# Walking through a nanobody interface with a GFA family protein

The target was a GFA family protein from an unclassified Novosphingobium.

Target sequence: MTEDVLRGECYCRAVAYSVPDRFAYALICHCHDCQRTTGSAFKPFAGIAADVVSVERGAEHIRRLGDAANHNAFCGQCGSQLWAIVRDGAFAHVTLGTLTSPPTTRPSAHIFVRSQAPWHVIADDLPRYEEFPEG

Starting nanobody, numbered sequentially along the chain: QVQLQESGGGLVQPGGSLRLSCIASGRTSSIKIMGWFRQVPGKERTFVSGIDSIYDDTYYVNSVKGRFTISRDRAKNTVYLQMNSLKPEDTAVYYCAAGDNFWWYAYWGQGTQVTVSS

A model of the two together, with the target as the first chain:
């Protein structure tokens, strides 16, 4: 089976990456950390094995906040959040707004709705969860 | 609705190997992911490895990459964790878990003890 490759980049285009179009899940997170790291009402993200995210350009511009197993990755020039590495290195959470190719996987739920920005209204019919319990 | 039964734990020396098995029964058609967690007394369960039902894509925490291999036998509704090059820090109760996503697992096994000691 052939698979398509998705491409992504930061706002200033100094960092470019690719990832297979095979996300394991996608969610919309309303927690305060996701609001602050994106500067938005929420963070739409998709999870995939961390090992398959390939940096195509600008690796030297990537700033990592955290440790090797759990961190946020930003472009150091423009501040775009590209992904986060989570679950002790098992998954990357790719920030959907940095993709320049449309993924086939779509967000399936809203999480941490208890922290929803008071100026934002969720208008879709996706399931809504108060939190995202640690498993 | 889904029952999970682990087996294969035991006592092994450092550098040794064990193979864990987890058999799923019941309404298994709703399961999209299966995986393994481990728990050391006094600490929370932590993710070890997982496998999805569509592509058999596999996921591993950094501490086990290259040493553990997860696999699946779809006909038997069984997931395996081959654990090689075992270290004392791998000592834990290992739990099989299943659900429809990698973040909240609806079903859990009873656990199987893995002890790695010299």
């Amino acid at each position: 089976m052939t698979e398509d490759v998705l491409r992504g980049e930061c706002y200033c285009r100094a960092v470019a990456y690719s990832v297979p179009d095979r996300f394991a899940y996608a969610l919309i997170c309303h927690c305060h950390d996701c609001q602050r790291t994106t500067g938005s009402a929420f963070k739409p993200f998709a999870g995939i094995a961390a090992d398959v995210v390939s940096v195509e350009r600008g690796a030297e511009h990537i700033r990592r906040l955290g440790d090797a197993a759990n961190h946020n990755a930003f472009c150091g020039q423009c501040g775009s959040q590209l992904w986060a590495i989570v679950r002790d290195g098992a998954f990357a959470h790719v920030t959907l707004g940095t993709l320049t190719s449309p993924p086939t996987t779509r967000p399936s739920a809203h999480i941490f709705v208890r922290s929803q920005a008071p100026w934002h209204v969720i208008a879709d019919d996706l399931p809504r969860y108060e939190e995202f319990p640690e498993g | 609705q889904v029952q999970l039964q682990e087996s294969g734990g035991g006592l092994v020396q450092p550098g040794g190997s064990l193979r864990l098995s987890c058999i799923a029964s019941g309404r298994t058609s709703s399961i999209k992911i299966m995986g393994w967690f481990r728990q050391v007394p006094g600490k929370e369960r932590t993710f070890v490895s997982g496998i999805d039902s569509i592509y058999d894509d596999t996921y591993y925490v950094n501490s086990v990459k290259g040493r553990f291999t997860i696999s699946r036998d779809r006909a038997k509704n069984t997931v395996y964790l081959q654990m090689n090059s075992l270290k004392p820090e791998d000592t834990a109760v290992y739990y099989c878990a299943a659900g429809d996503n990698f973040w909240w697992y609806a079903y859990w096994g009873q656990g199987t003890q893995v002890t790695v000691s010299s």

All structures and binding changes here are computed predictions, not laboratory observations.

## The CDR2 contacts

The first round paired Asp57→Gly with Tyr59→Phe and was expected to reduce affinity sharply. In the starting design, Asp57 formed a salt bridge with target Arg22, and Tyr59 lay against target Ala49 and Phe91. Glycine could not supply that bridge, a possible cause, but the variant had no reliable modelled pose to inspect.

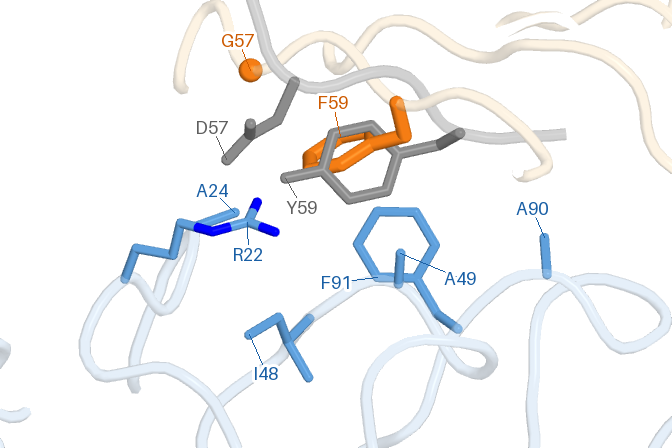
Asp57→Gly and Tyr59→Phe near target Arg22, Ala49 and Phe91, with old side chains gray, new ones orange and target residues blue. Throughout, dashed lines are the polar contacts of just the one model drawn; the text counts only contacts that most of the models share.

## CDR3 and its surroundings

Trp103→Asn with Tyr105→Phe was also expected to reduce affinity greatly. Trp103 had rested on target Tyr25, Arg87, His93 and Phe132, while Tyr105 only grazed Arg87. No dependable pose emerged, but a small polar asparagine probably could not replace the broad indole ring.

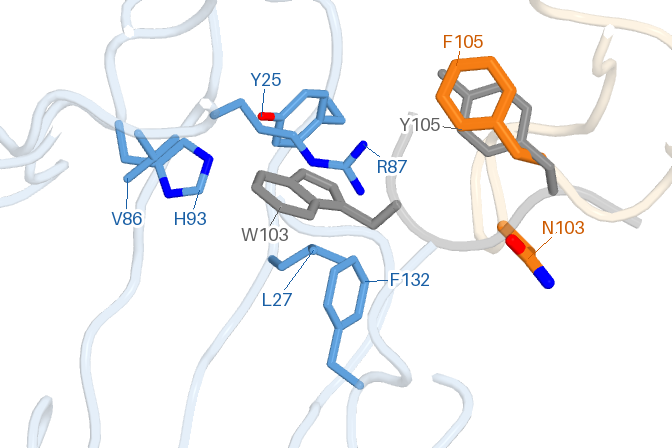
Trp103→Asn and Tyr105→Phe, overlaid on the earlier pose, near target Tyr25, Arg87 and Phe132.

Ile33→Val in CDR1 and Asp100→Lys in CDR3 were together expected to enhance affinity, and this design became the current lead. Neither position touched the target consistently before or after. However, Trp103 exchanged target Arg87 and His93 for Leu27 and Pro133, and binder Trp104 gained target Glu134. The benefit may have been indirect, through loop shape or charge.

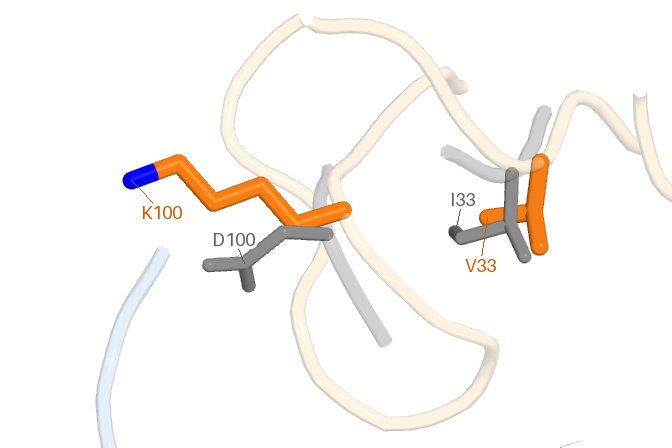
Ile33→Val and Asp100→Lys, with no target residue close enough to draw.

With Phe102→Asp and Ala106→Pro, affinity was expected to fall steeply, and the complex could not be modelled with confidence. Phe102 had sat against target Ala24, Tyr25 and Phe91, its backbone hydrogen-bonded to Arg87; Ala106 had no stable contact. Burying a carboxylate among those rings would be costly, and proline may also have distorted the loop.

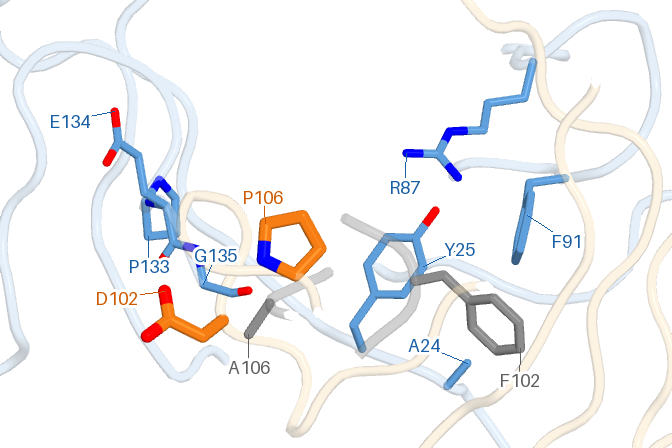
Phe102→Asp and Ala106→Pro, overlaid on the earlier pose, near target Tyr25, Arg87 and Phe91.

## CDR2 beside target Arg22 and Phe91

The next round, Tyr55→Arg with Asp57→Tyr, was expected to enhance affinity and gave the new current lead. Tyr55 had leaned on target Arg22, whereas Arg55 merely brushed target Met1. Tyr57 now lay against Arg22, replacing the salt bridge, and binder Lys65 lost a salt bridge to target Asp51. Aromatic rings can pair well with arginine, which may have outweighed these losses, though neither edit was tested alone.

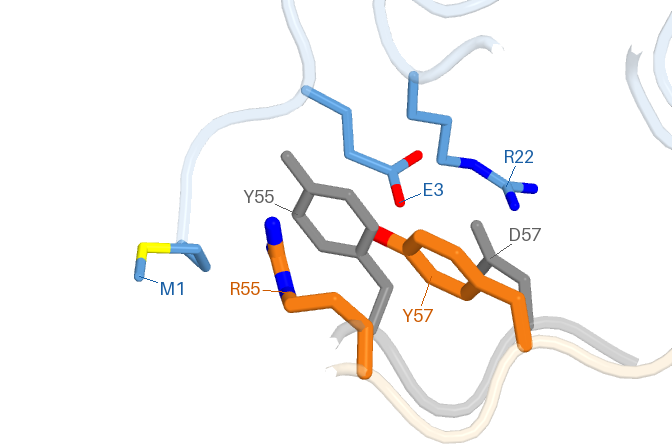
Tyr55→Arg and Asp57→Tyr near target Met1, Glu3 and Arg22.

Combining Tyr59→Met with Lys100→His was expected to reduce affinity substantially. Met59 kept target Ala49 and Phe91 and added Ile48, but His100 lost the contact that Lys100 had by then made with target Gly135. Hydrogen bonds from binder Asn62, Lys65 and Phe102 to the target's Arg87–Gly89 loop also disappeared, probably costing more than the new contacts repaid.

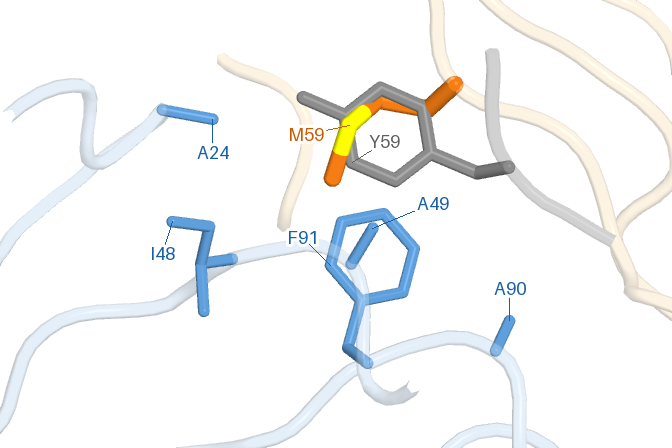
Tyr59→Met near target Ile48, Ala49 and Phe91.

A large drop in affinity was likewise expected from Tyr57→His with Tyr59→Arg, which left no trustworthy pose. Histidine offered target Arg22 a smaller ring, while arginine brought a charge to the nonpolar patch at target Ala49 and Phe91. Either could have been responsible.

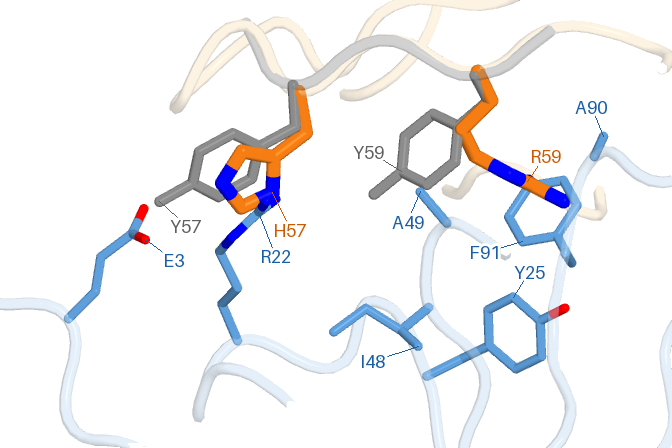
Tyr57→His and Tyr59→Arg, overlaid on the earlier pose, near target Arg22, Ala49 and Phe91.

## Where CDR2 and CDR3 meet the target

Tyr57→Gln with Phe102→Leu was expected to reduce affinity considerably. Gln57 hydrogen-bonded to target Arg22 and touched Ala49. Leu102 retained target Phe91 and the backbone bond to Arg87, while trading Ala24 for Tyr25. Contacts were thus preserved, but perhaps without the broad, rigid surfaces that rings provide.

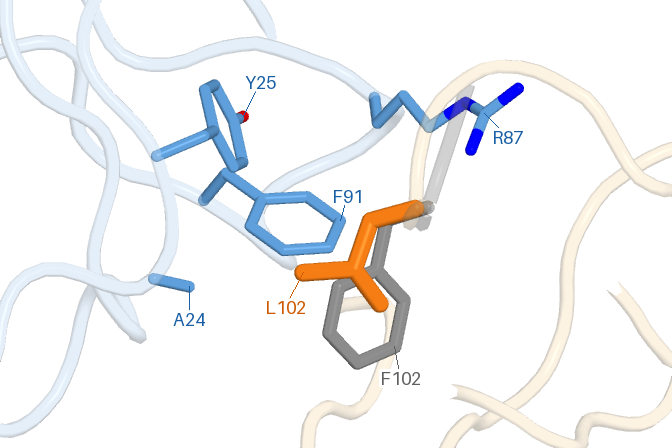
Phe102→Leu, from the Gln57 variant, near target Ala24, Tyr25, Arg87 and Phe91.

Tyr57→Ser, again with Phe102→Leu, was expected to reduce affinity heavily too. Serine also hydrogen-bonded to target Arg22, and Leu102 sat as before. A second polar side chain had therefore reached the arginine without rescuing the design.

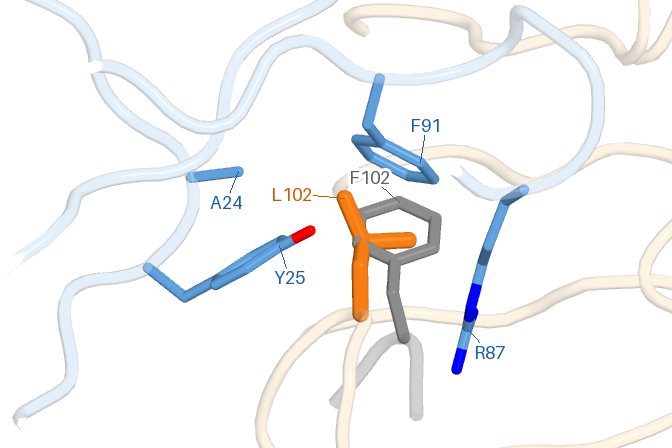
Phe102→Leu, from the Ser57 variant, near target Ala24, Tyr25, Arg87 and Phe91.

The CDR3 edits Asn101→His and Tyr105→Lys brought a steep expected reduction in affinity. Position 101 had no lasting contact either way, and position 105 went from skimming target Arg87 to skimming Glu134 and Gly135. Elsewhere, binder Phe47 lost its contact with Arg87, and Phe102 lost both target Ala24 and its bond to Arg87. These peripheral residues may have helped position CDR3.

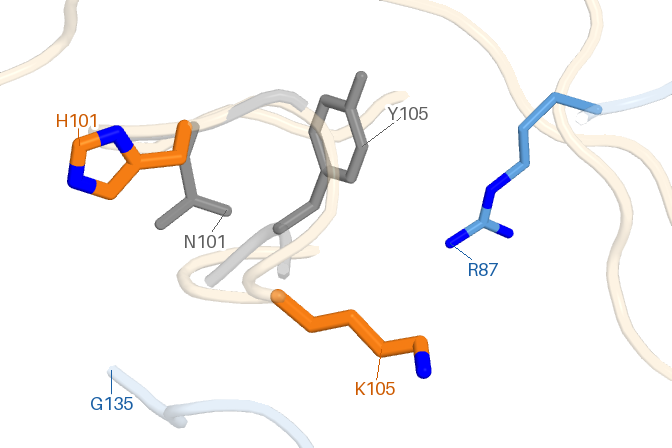
Asn101→His and Tyr105→Lys near target Arg87 and Gly135.

Tyr57→Phe with Phe102→Leu was expected to reduce affinity, though less severely than the glutamine and serine versions. Phe57 stayed against target Arg22, Leu102 repeated its earlier contacts, and Trp104 lost target Gly135. Since these variants differed only at position 57, a ring apparently served better there than a small hydrogen-bonding group. The remaining deficit could have reflected leucine, the missing hydroxyl or both.

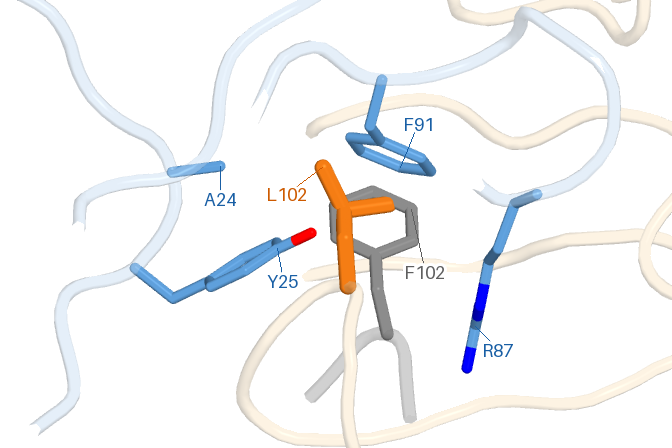
Phe102→Leu, from the Phe57 variant, near target Ala24, Tyr25, Arg87 and Phe91.

## The hydrophobic patches around target Phe91 and Tyr25

Tyr59→Phe with Trp103→Phe was expected to enhance affinity, and the pair was carried forward into the current lead. Phe59 added target Ile48 to Ala49 and Phe91. Phe103 kept target Tyr25, Leu27 and Phe132 but released Pro133, while Phe102 lost Ala24. Rings without polar groups may have suited these greasy surfaces better. The result also cast suspicion on Gly57 in the first round, although the surrounding sequence had since changed.

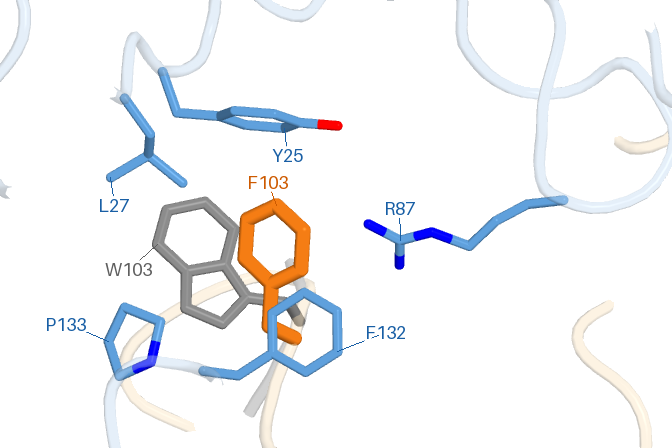
Trp103→Phe near target Tyr25, Leu27, Phe132 and Pro133.

Affinity was expected to drop sharply with Phe59→Glu and Asn101→Asp, and no credible pose was found. Asn101 had only just reached target Pro133, whereas Phe59 had covered target Ile48, Ala49 and Phe91. As with arginine earlier, a charge probably suited that patch poorly, though Asp101 may have contributed.

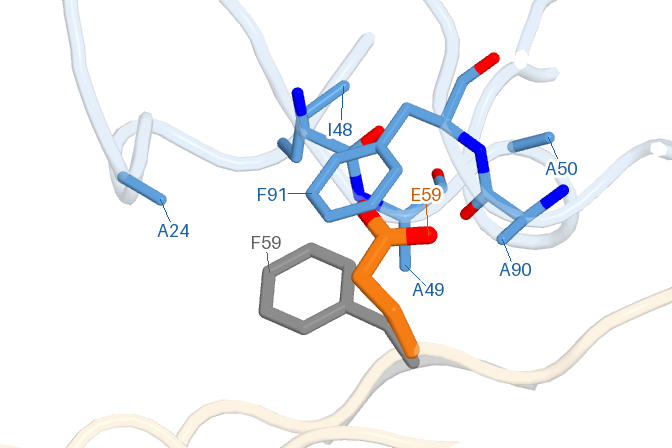
Phe59→Glu, overlaid on the earlier pose, near target Ile48, Ala49 and Phe91.

Asn101→Val with Phe103→Trp was expected to reduce affinity by a wide margin. Trp103 recovered target Pro133, Val101 made no persistent contact, and Phe102 regained Ala24 but lost its backbone bond to Arg87. Earlier leads had accommodated tryptophan, so valine may have unsettled the loop, but its effect was not isolated.

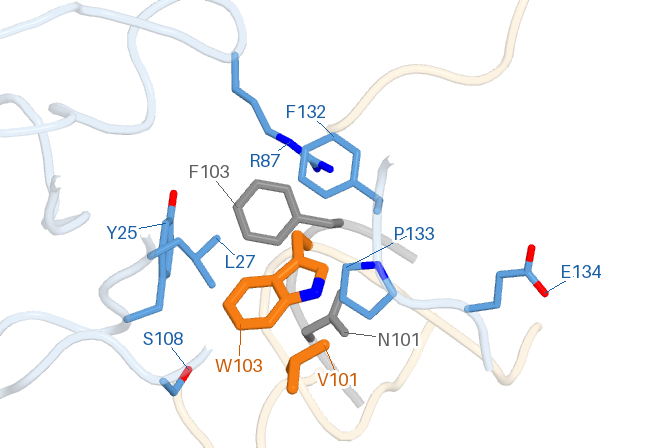
Asn101→Val and Phe103→Trp near target Tyr25, Leu27, Phe132 and Pro133.

For Tyr57→Trp with Asn101→Leu, the expected reduction in affinity was again large. Trp57 reached target Ala24 as well as Arg22, and Leu101 met target Leu27 and Pro133. Meanwhile, Phe59 lost Ile48, and framework residues Asn62 and Lys65 lost their hydrogen bonds to target Asp88 and Gly89. The added bulk may have nudged the nanobody out of position.

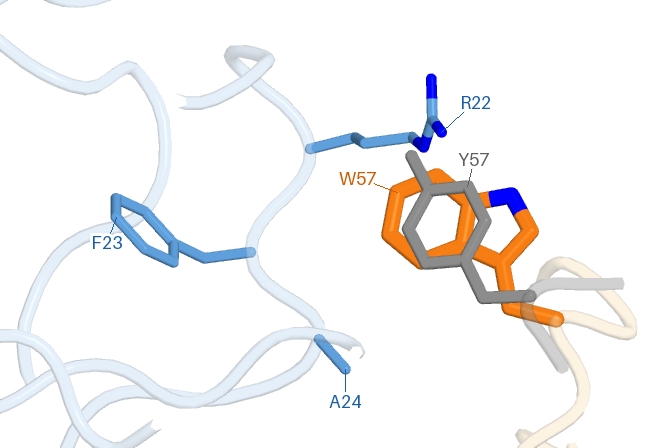
Tyr57→Trp near target Arg22, Phe23 and Ala24.

Phe59→Met with Phe103→Leu was expected to reduce affinity markedly. Met59 touched the same residues as phenylalanine, while Leu103 kept target Tyr25 and Leu27 but lost Phe132. The backbone bond to target Arg87 passed from Phe102 to Leu103, and Lys65 exchanged its bond to Gly89 for a salt bridge with Asp51. Hydrophobicity alone seemed insufficient, suggesting that ring shape mattered at one or both positions.

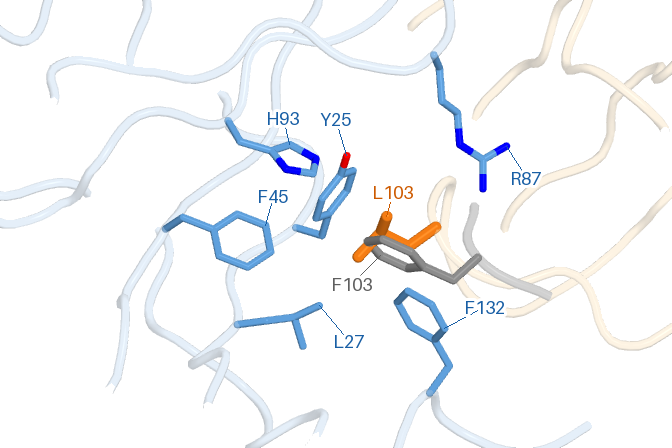
Phe103→Leu near target Tyr25, Leu27, Arg87 and Phe132.

## What the target wants from a binder

The best design carried Ile33→Val, Tyr55→Arg, Asp57→Tyr, Tyr59→Phe, Asp100→Lys and Trp103→Phe. It had a confidently modelled interface and was expected to enhance affinity greatly over the start.

Final nanobody: QVQLQESGGGLVQPGGSLRLSCIASGRTSSIKVMGWFRQVPGKERTFVSGIDSIRDYTFYVNSVKGRFTISRDRAKNTVYLQMNSLKPEDTAVYYCAAGKNFFWYAYWGQGTQVTVSS

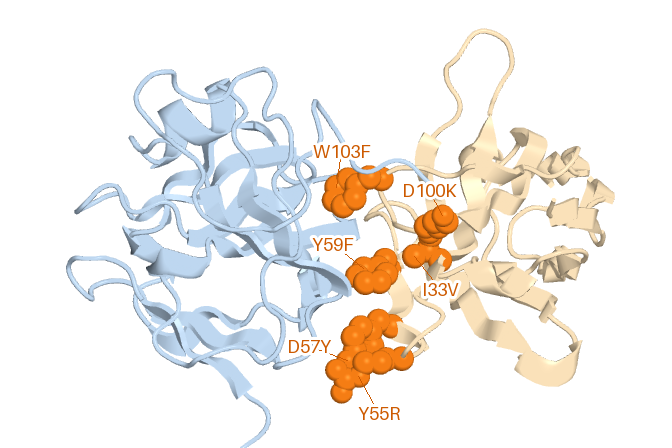
The final complex, with the target pale blue, the binder pale orange and side chains differing from the start as orange spheres.

The predictions favored aromatic side chains at the main binder positions: tyrosine at 57 against target Arg22, phenylalanine at 59 on Ile48, Ala49 and Phe91, phenylalanine at 102 on Tyr25 and Phe91, and phenylalanine at 103 on Tyr25, Leu27 and Phe132. Binder Lys100 and Trp104 met the target's C-terminal tail, while framework Phe47 and Val61 rested on target Ala90–Phe91 and Asp88, respectively.

They also favored preserving the hydrogen bonds from binder Asn62, Lys65 and Phe102 to the target's Arg87–Gly89 loop, and keeping Asn101 despite its minimal contact. With the caveat that edits always came in pairs, they argued against charged or aliphatic replacements at 59 and 102, a non-aromatic residue at 103, and small polar residues or bulky tryptophan at 57.